# Reading the interface of a minibinder against a HAD family hydrolase

The binder covered an exposed strand edge and the neighboring helices of a HAD family hydrolase from an unclassified Mesorhizobium. All structures and binding outcomes here were predicted by computer, and none was measured in an assay.

Target sequence: MGADTLKHFIFDCDDVLLDWVGGFRDFLVEIGHTPAEPRPRDWSMAEWIGIEDAATFRLIEIFNSSPAFGQLKPYDDALEMVRQLKDEGHTLTVLTSCSDDPSIVNRRVQNLRDCFGDAFPRVICLPLGQSKSQWLEVLRPGIWIEDNYKNALCGERAGHKTFILRRPHNRKHEIDGVDDVVTWVGTLAEVI

Starting binder, 63 residues: MSDDLREMREAAREAAARHPGTPTPVPVDLDNGSRAYLVPREGFLYIFPSAEAAERFNEFINR

The predicted pose of the binder on its target:
């Protein structure tokens, strides 16, 4: 077991720790834009909803600016894994690209605190869409966990042991036989 | 324990202690020549890539 070797874990937040897609779907249902499928099958939210990209970006901005953005549900495996890692004495950092708006950032950090307590003493808060590569390059090598293939590659290139968590929206990258640079896992339990 | 986490916490604590009325956010130079802006609060460290984002967040949480 890793009890003799304490590590540091770096987590993406959306769709790794907190179910952003699920929260966004609930918002879409409420406003009458119910997608035909319960989850997107690729990264295109516009294709999933059946509307154009510009309208999709506006809906995402509205949702992320809403109180519901601060009430995302944690994944069960994230709760279990984070509890175990904290109990074992590992250090945990969140690296998230959600907003530079202070109210949105506050909702994100409070959502993490509500779900995970004091497990994430270090939270790196980037504007929406900002590349994580610069930050992964300055953090000491650790364990990087993502659901976005491009972001996962950034961590691997920066020297982190990188895991990509299977979600319905990233299955195409795994199935298309993209290079085997990052380790695909079905649940966070498989990382430990 | 990861040296990154301990080093960043120590840097923020030392900056705050060095100057009564030390500004928060606390600027820190990163190894790649860029800067991070730290907002320590209640045992947490919130880290931003710009002074403006960190300043706005700090003002927001202290309102």
């Amino acid at each position: 077991m890793g009890a003799d070797t304490l590590k540091h874990f770096i987590f993406d937040c959306d769709d790794v720790l907190l179910d952003w897609v699920g929260g966004f779907r609930d918002f879409l249902v409420e406003i009458g834009h119910t997608p035909a499928e319960p989850r997107p099958r690729d990264w295109s939210m516009a294709e999933w909803i059946g509307i154009e990209d510009a309208a999709t970006f506006r809906l995402i901005e509205i949702f992320n600016s809403s109180p519901a953005f601060g009430q995302l549900k944690p994944y069960d495996d994230a709760l279990e894994m984070v509890r175990q890692l904290k109990d074992e004495g590992h250090t945990l950092t969140v690296l998230t690209s959600c907003s530079d708006d202070p109210s949105i950032v506050n909702r994100r950090v409070q959502n993490l605190r509500d779900c995970f307590g004091d497990a994430f003493p270090r939270v790196i808060c980037l504007p929406l869409g900002q590349s994580k590569s610069q930050w992964l390059e300055v953090l000491r090598p650790g364990i990087w966990i993502e659901d976005n293939y491009k972001n996962a590659l950034c961590g691997e290139r920066a020297g982190h042991k990188t895991f990509i968590l299977r979600r319905p929206h990233n299955r195409k990258h795994e199935i298309d036989g993209v290079d085997d640079v990052v380790t695909w896992v079905g649940t966070l339990a498989e990382v430990i | 324990m990861s040296d990154d986490l301990r080093e960043m916490r120590e840097a923020a604590r030392e900056a705050a202690a060095r100057h009564p009325g030390t500004p928060t956010p606390v600027p820190v130079d990163l190894d790649n020549g860029s800067r991070a802006y730290l907002v320590p609060r209640e045992g947490f460290l919130y880290i931003f890539p710009s002074a403006e984002a960190a300043e706005r967040f700090n003002e927001f949480i202290n309102r």

The binder's third strand paired, backbone to backbone, with the target's Pro121, Val123 and Cys125. Its second helix lay over the target helix bearing Pro102 and Asn106, while its first two strands reached Trp135 and Val138. Substitutions always refer to the binder.

## Trial 1

The N32T/F44Y variant was predicted to bind less strongly than the starting design. Thr32 kept asparagine's contact with the target's Val138. On the third strand, Phe44 had nestled among the target's Arg113, Asp118, Phe120 and Pro121. Tyrosine added a hydrogen bond to the Gly117 backbone but left Pro121, possibly a poor trade.

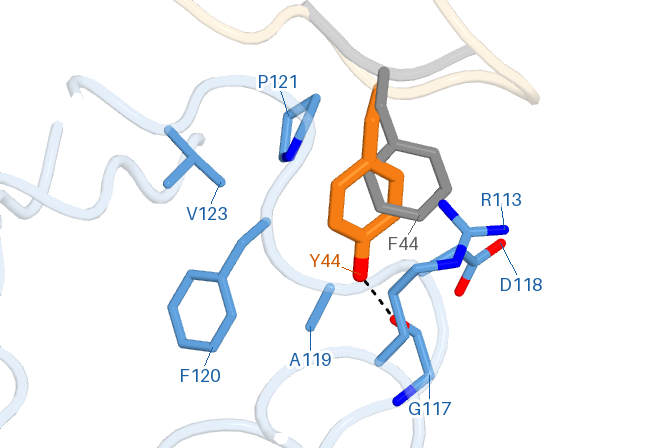
F44Y near the target's Arg113, Gly117 and Pro121, with the old side chain gray, the new one orange and target residues blue. These views use one predicted model apiece and draw its polar contacts as dashes; some don't hold up in repeat predictions, and the text doesn't count them.

## Trial 2

In the F44Y/P49A variant, predicted recognition of the target was far poorer. Tyr44 again bonded to the target's Gly117, now losing both Phe120 and Pro121. Just past the pairing strand, Pro49 had rested against the target's Leu126, which alanine only grazed. Removing proline's ring may also have loosened this loop.

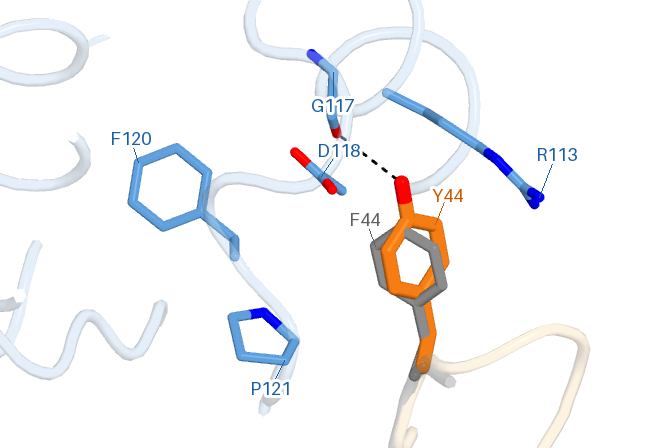
F44Y beside the target's Gly117, Phe120 and Pro121.

## Trial 3

According to the structural model, N32Y/E42Q/F48M greatly decreased binding. The binder could not be placed reliably, leaving the new contacts unknown. Previously, Asn32 had touched the target's Val138, Glu42 had formed a salt bridge with Arg113, and Phe48 had covered Val105 and Cys125. No single substitution could be blamed.

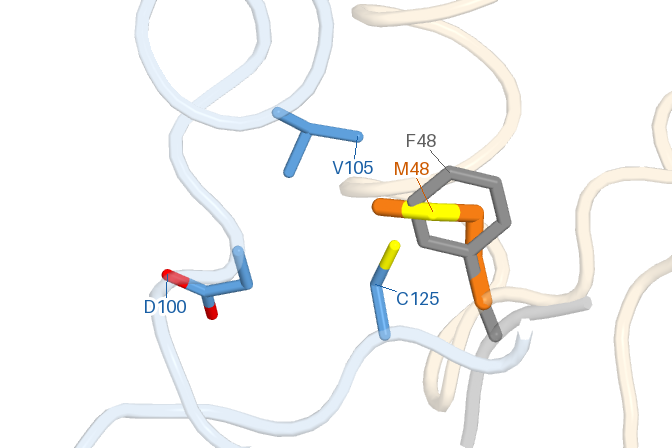
F48M with the target's Val105 and Cys125.

## Trial 4

For predicted binding, L30A/Y46F/F60M was highly detrimental. Again, no dependable complex emerged. The substitutions altered separate patches: Leu30 had met the target's Trp135 and Val138, Tyr46 had met Val109 and Val123, and Phe60 had met Pro102, Ser103 and Asn106.

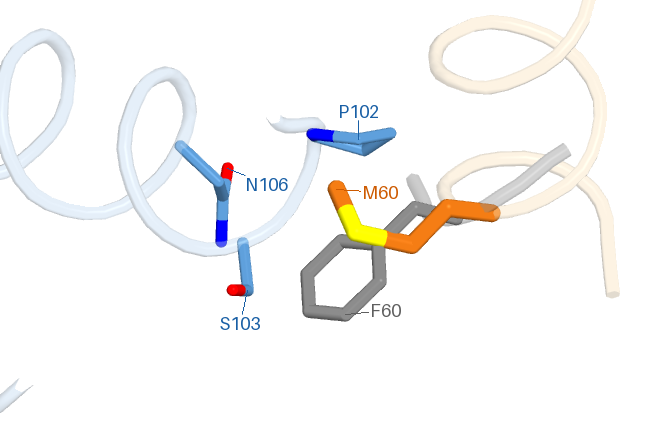
F60M near the target's Pro102, Ser103 and Asn106.

## Trial 5

The R9D/T24A variant was predicted to bind more strongly, and it became the best design so far. In the first helix, Arg9 had only brushed the target's Pro121, whereas Asp9 formed a salt bridge with Arg122. Loop position 24 made no lasting contact before or after. Placing a negative charge beside a target arginine was the likelier explanation, though it was not tested alone.

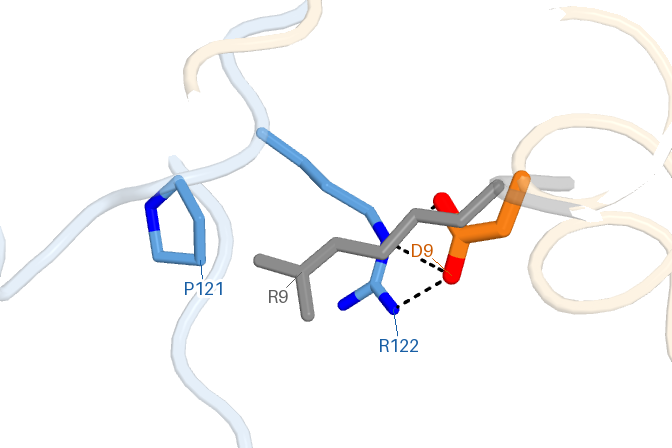
R9D beside the target's Pro121 and Arg122.

## Trial 6

In the D4Q/D9E/F57M variant, modelled recognition was poorer than in the best design so far. Gln4 leaned more fully on the target's Val138, Glu9 retained the bridge to Arg122, and Met57 touched Pro102, Val105 and Asn106, as phenylalanine had. Elsewhere, contacts shifted along the pairing strand and the binder's Glu42 lost Arg113. Keeping the same local partners did not guarantee the same overall fit.

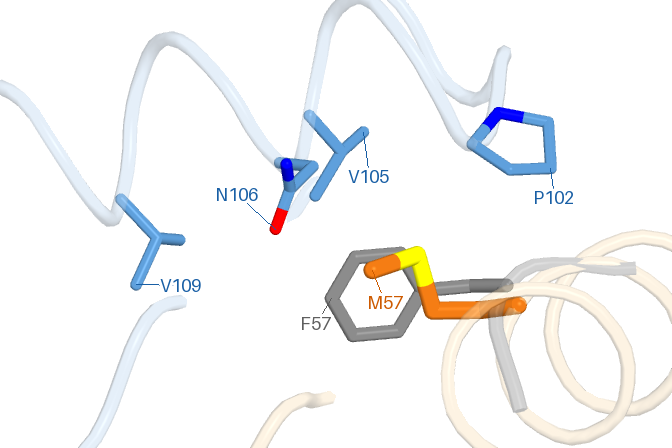
F57M among the target's Pro102, Val105 and Asn106.

## Trial 7

According to the structural model, D9T/F60G sharply decreased binding. Thr9 offered the target's Arg122 a hydrogen bond in place of a salt bridge. Gly60 gave up phenylalanine's hold on the target helix, and the binder's Phe57 slipped from Pro102 toward Val109. Glycine lacks a side chain and tends to destabilize helices, so it may have cost both packing and structure.

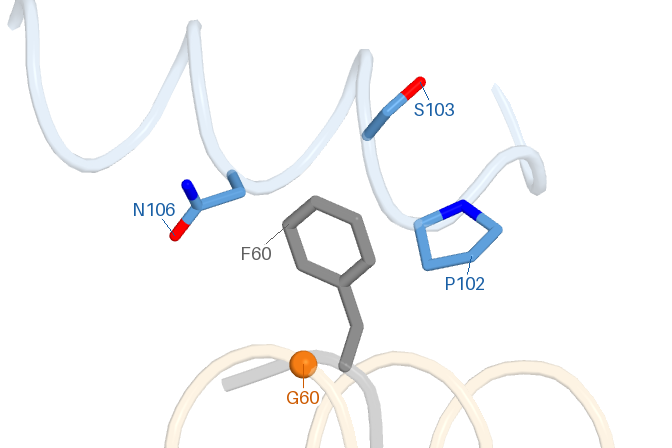
F60G opposite the target's Pro102, Ser103 and Asn106.

## Trial 8

For binding, A36M/Y46F was predicted to be severely detrimental. The binder's position was too uncertain to assign contacts. Ala36, on the second strand, had sat against the target's Trp135, where methionine may have been too bulky. The loss of the binder's Tyr46 hydroxyl could also have contributed.

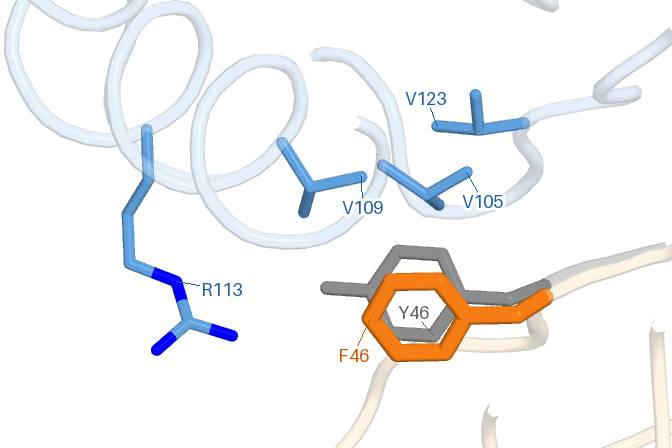
Y46F near the target's Val109 and Val123.

## Trial 9

The F44N/F48V variant was expected to bind far less strongly, and the model found no convincing arrangement. Both aromatic rings had projected from the pairing strand, Phe44 toward the target's Phe120 and Pro121, and Phe48 toward Val105 and Cys125. Polar asparagine and short valine presumably covered these hydrophobic patches poorly.

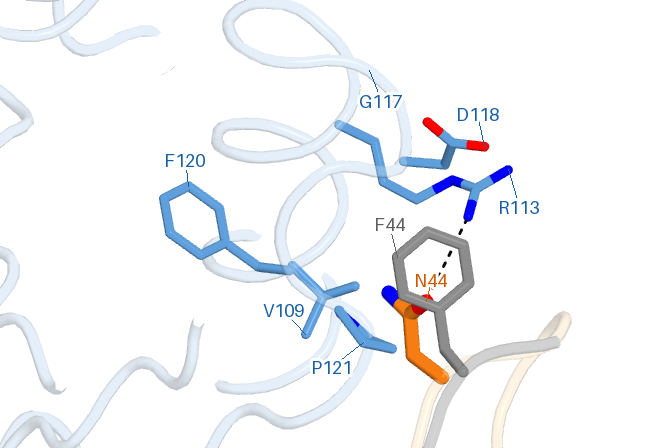
F44N with the target's Arg113, Phe120 and Pro121.

## Trial 10

In the Y46E/R56K variant, predicted recognition was poorer. Glu46 kept the target's Val109 but lost Val123, bringing charge to a nonpolar patch. In the second helix, Lys56 stayed against the target's Pro102 without arginine's hydrogen bond to the Asp100 backbone. The binder's Arg41 gained a hydrogen bond to Asn106 but approached the like-charged Arg113, which lost its salt bridge.

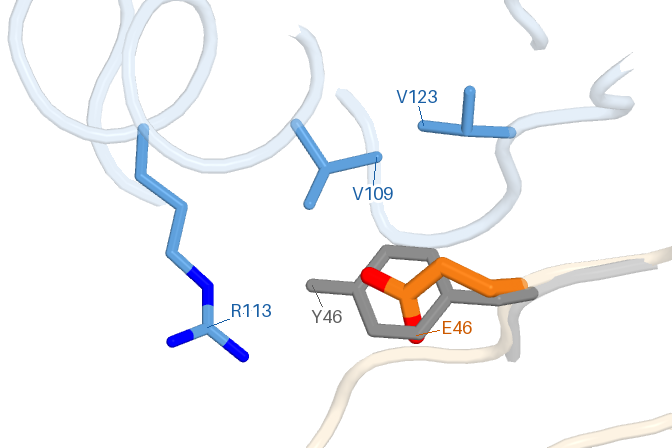
Y46E beside the target's Val109, Arg113 and Val123.

## Trial 11

According to the structural model, T22S/E42G/F60A decreased binding. Loop position 22 had no persistent target contact either way. Gly42 could not bridge to the target's Arg113, and Ala60 reached Pro102 but no longer Ser103 or Asn106. A methyl group was probably too small to cover that stretch of helix.

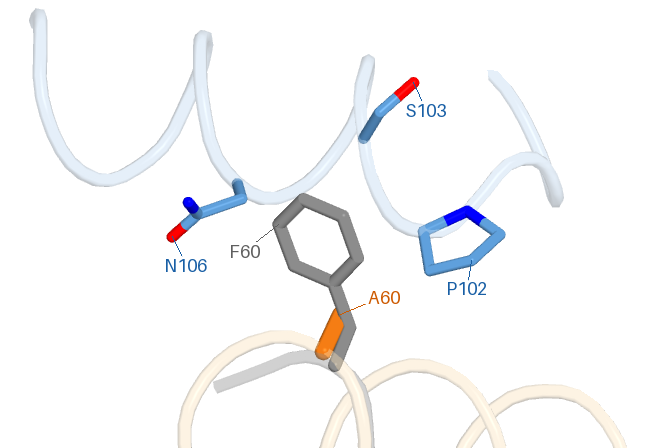
F60A facing the target's Pro102, Ser103 and Asn106.

## Trial 12

For modelled binding, Y46L/R56V was strongly detrimental. Leu46 still touched the target's Val109 and Val123, while Val56 kept Pro102 but lost the hydrogen bond to Asp100. The binder's Phe44 shifted away from Asp118 and Phe120, and its Glu42 exchanged the Arg113 salt bridge for a backbone hydrogen bond. Tyrosine's flat ring may have supported its neighbors in a way leucine could not.

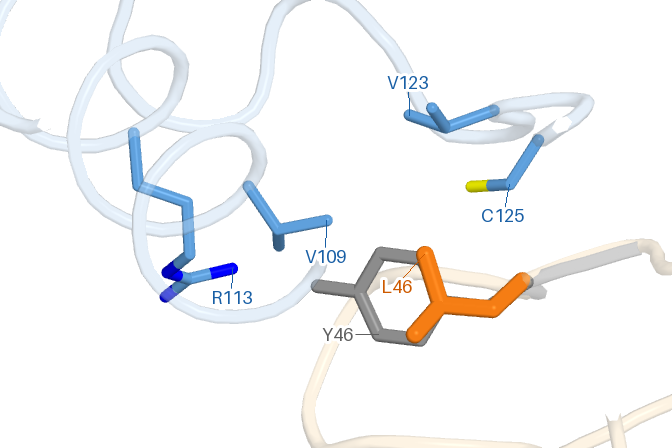
Y46L near the target's Val109, Arg113 and Val123.

## Trial 13

The D4A/S34I/E52D variant was predicted to bind more strongly, and these substitutions were carried forward with R9D/T24A. On the second strand, Ser34 had hydrogen-bonded to the target's Gln134, whereas isoleucine lay across Gln134, Trp135 and Val138. Ala4 settled against Val138, and position 52 still had no stable partner. The binder's Asn32 gained a hydrogen bond to Glu137, while its Leu30 left Trp135. Better hydrophobic coverage plausibly explained the gain, though no substitution was isolated.

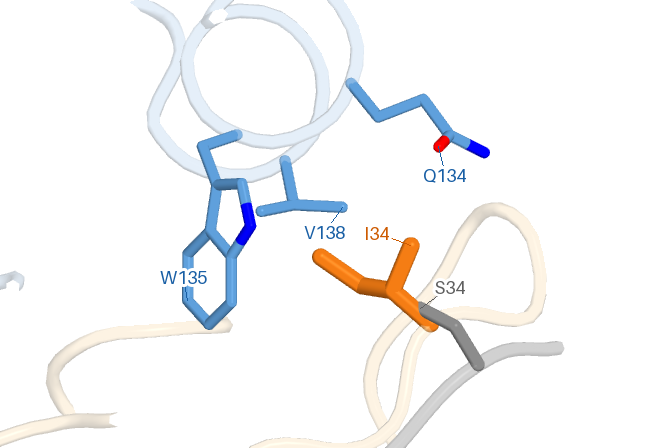
S34I against the target's Gln134, Trp135 and Val138.

## Trial 14

In the E42D/F60M variant, predicted recognition was essentially intact, and the best design so far stayed unchanged. The shorter Asp42 lost the target's Arg113, while Met60 preserved phenylalanine's contacts with Pro102, Ser103 and Asn106. This suggested that the salt bridge was dispensable here and that a long nonpolar side chain could replace the ring.

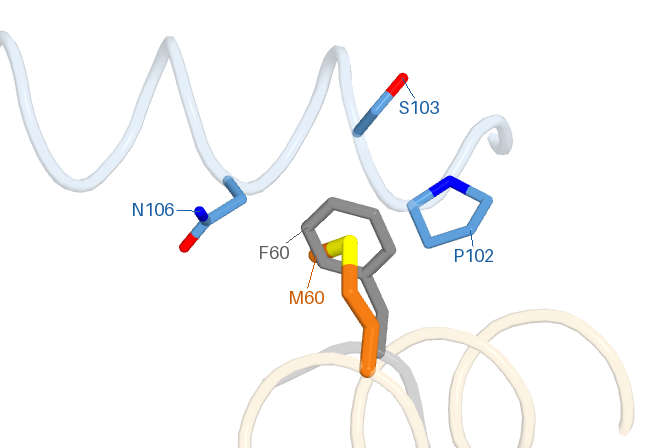
F60M alongside the target's Pro102, Ser103 and Asn106.

## Trial 15

According to the structural model, L5V/D31N/F57V decreased binding. In the first helix, Leu5 had spanned the target's His8, Arg122 and Leu139, but valine reached only Arg122. Val57 lost the target's Asn106, and position 31 still just skimmed Val138. Valine's short reach and weak helix preference may both have mattered.

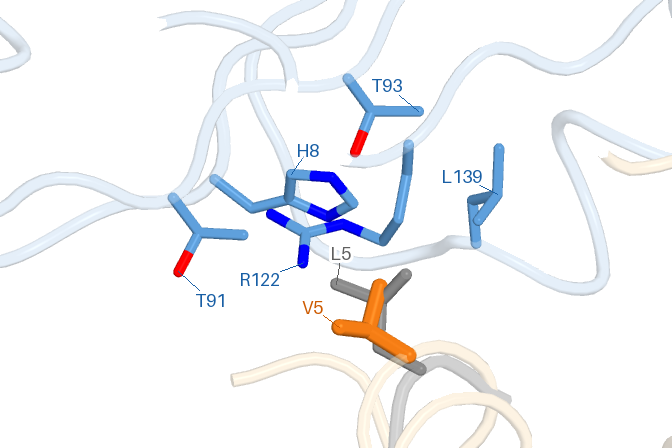
L5V near the target's His8, Arg122 and Leu139.

## Trial 16

For predicted binding, A4D/Y46F was detrimental. Asp4 still touched the target's Val138, and Phe46 kept Val109 and Val123. The binder's Ser2 left Leu139, though its Asp3 gained a salt bridge with Arg140. The contacts did not clearly explain the decline.

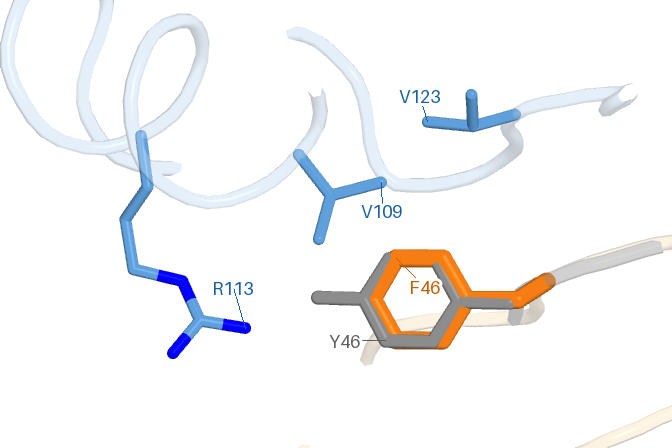
Y46F with the target's Val109 and Val123.

## The final design

The overall best came from trial 13 and carried D4A/R9D/T24A/S34I/E52D. It was predicted to bind far better than the starting design, with a confidently modelled interface.

Final sequence: MSDALREMDEAAREAAARHPGTPAPVPVDLDNGIRAYLVPREGFLYIFPSADAAERFNEFINR

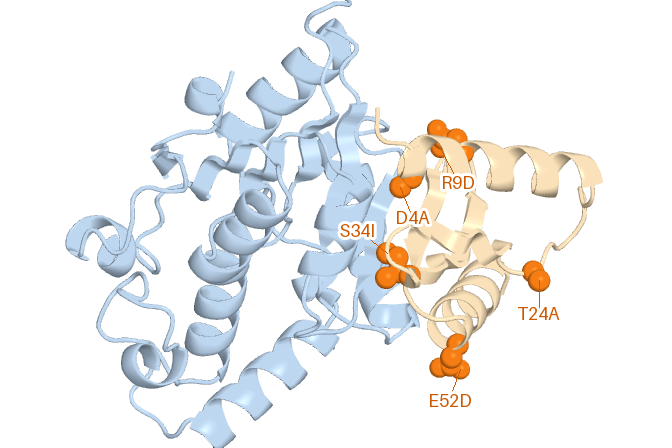
The final complex, with the target pale blue, the binder pale orange and side chains that differ from the start as orange spheres.

## What this target wants

The predictions favored a strand pairing through binder Leu45 and Ile47 with the target's Pro121 to Cys125, supported by Phe44, Tyr46, Phe48 and Pro49. Every variant altering these supporting residues fared worse, though always alongside other substitutions.

Over the target's Pro102 helix, they favored binder Arg56, Phe57 and a large nonpolar residue at 60, either phenylalanine or methionine. Around the target's Trp135, Val138 and Leu139, the preferred set was binder Ala4, Leu5, Leu30, Ile34 and a small Ala36. Aspartate at binder position 9 suited the target's Arg122, while the salt bridge from position 42 appeared optional.

The predictions argued against shrinking the large hydrophobic side chains, placing glycine in the contacting helix, or putting polar or charged replacements on the pairing strand's nonpolar contacts.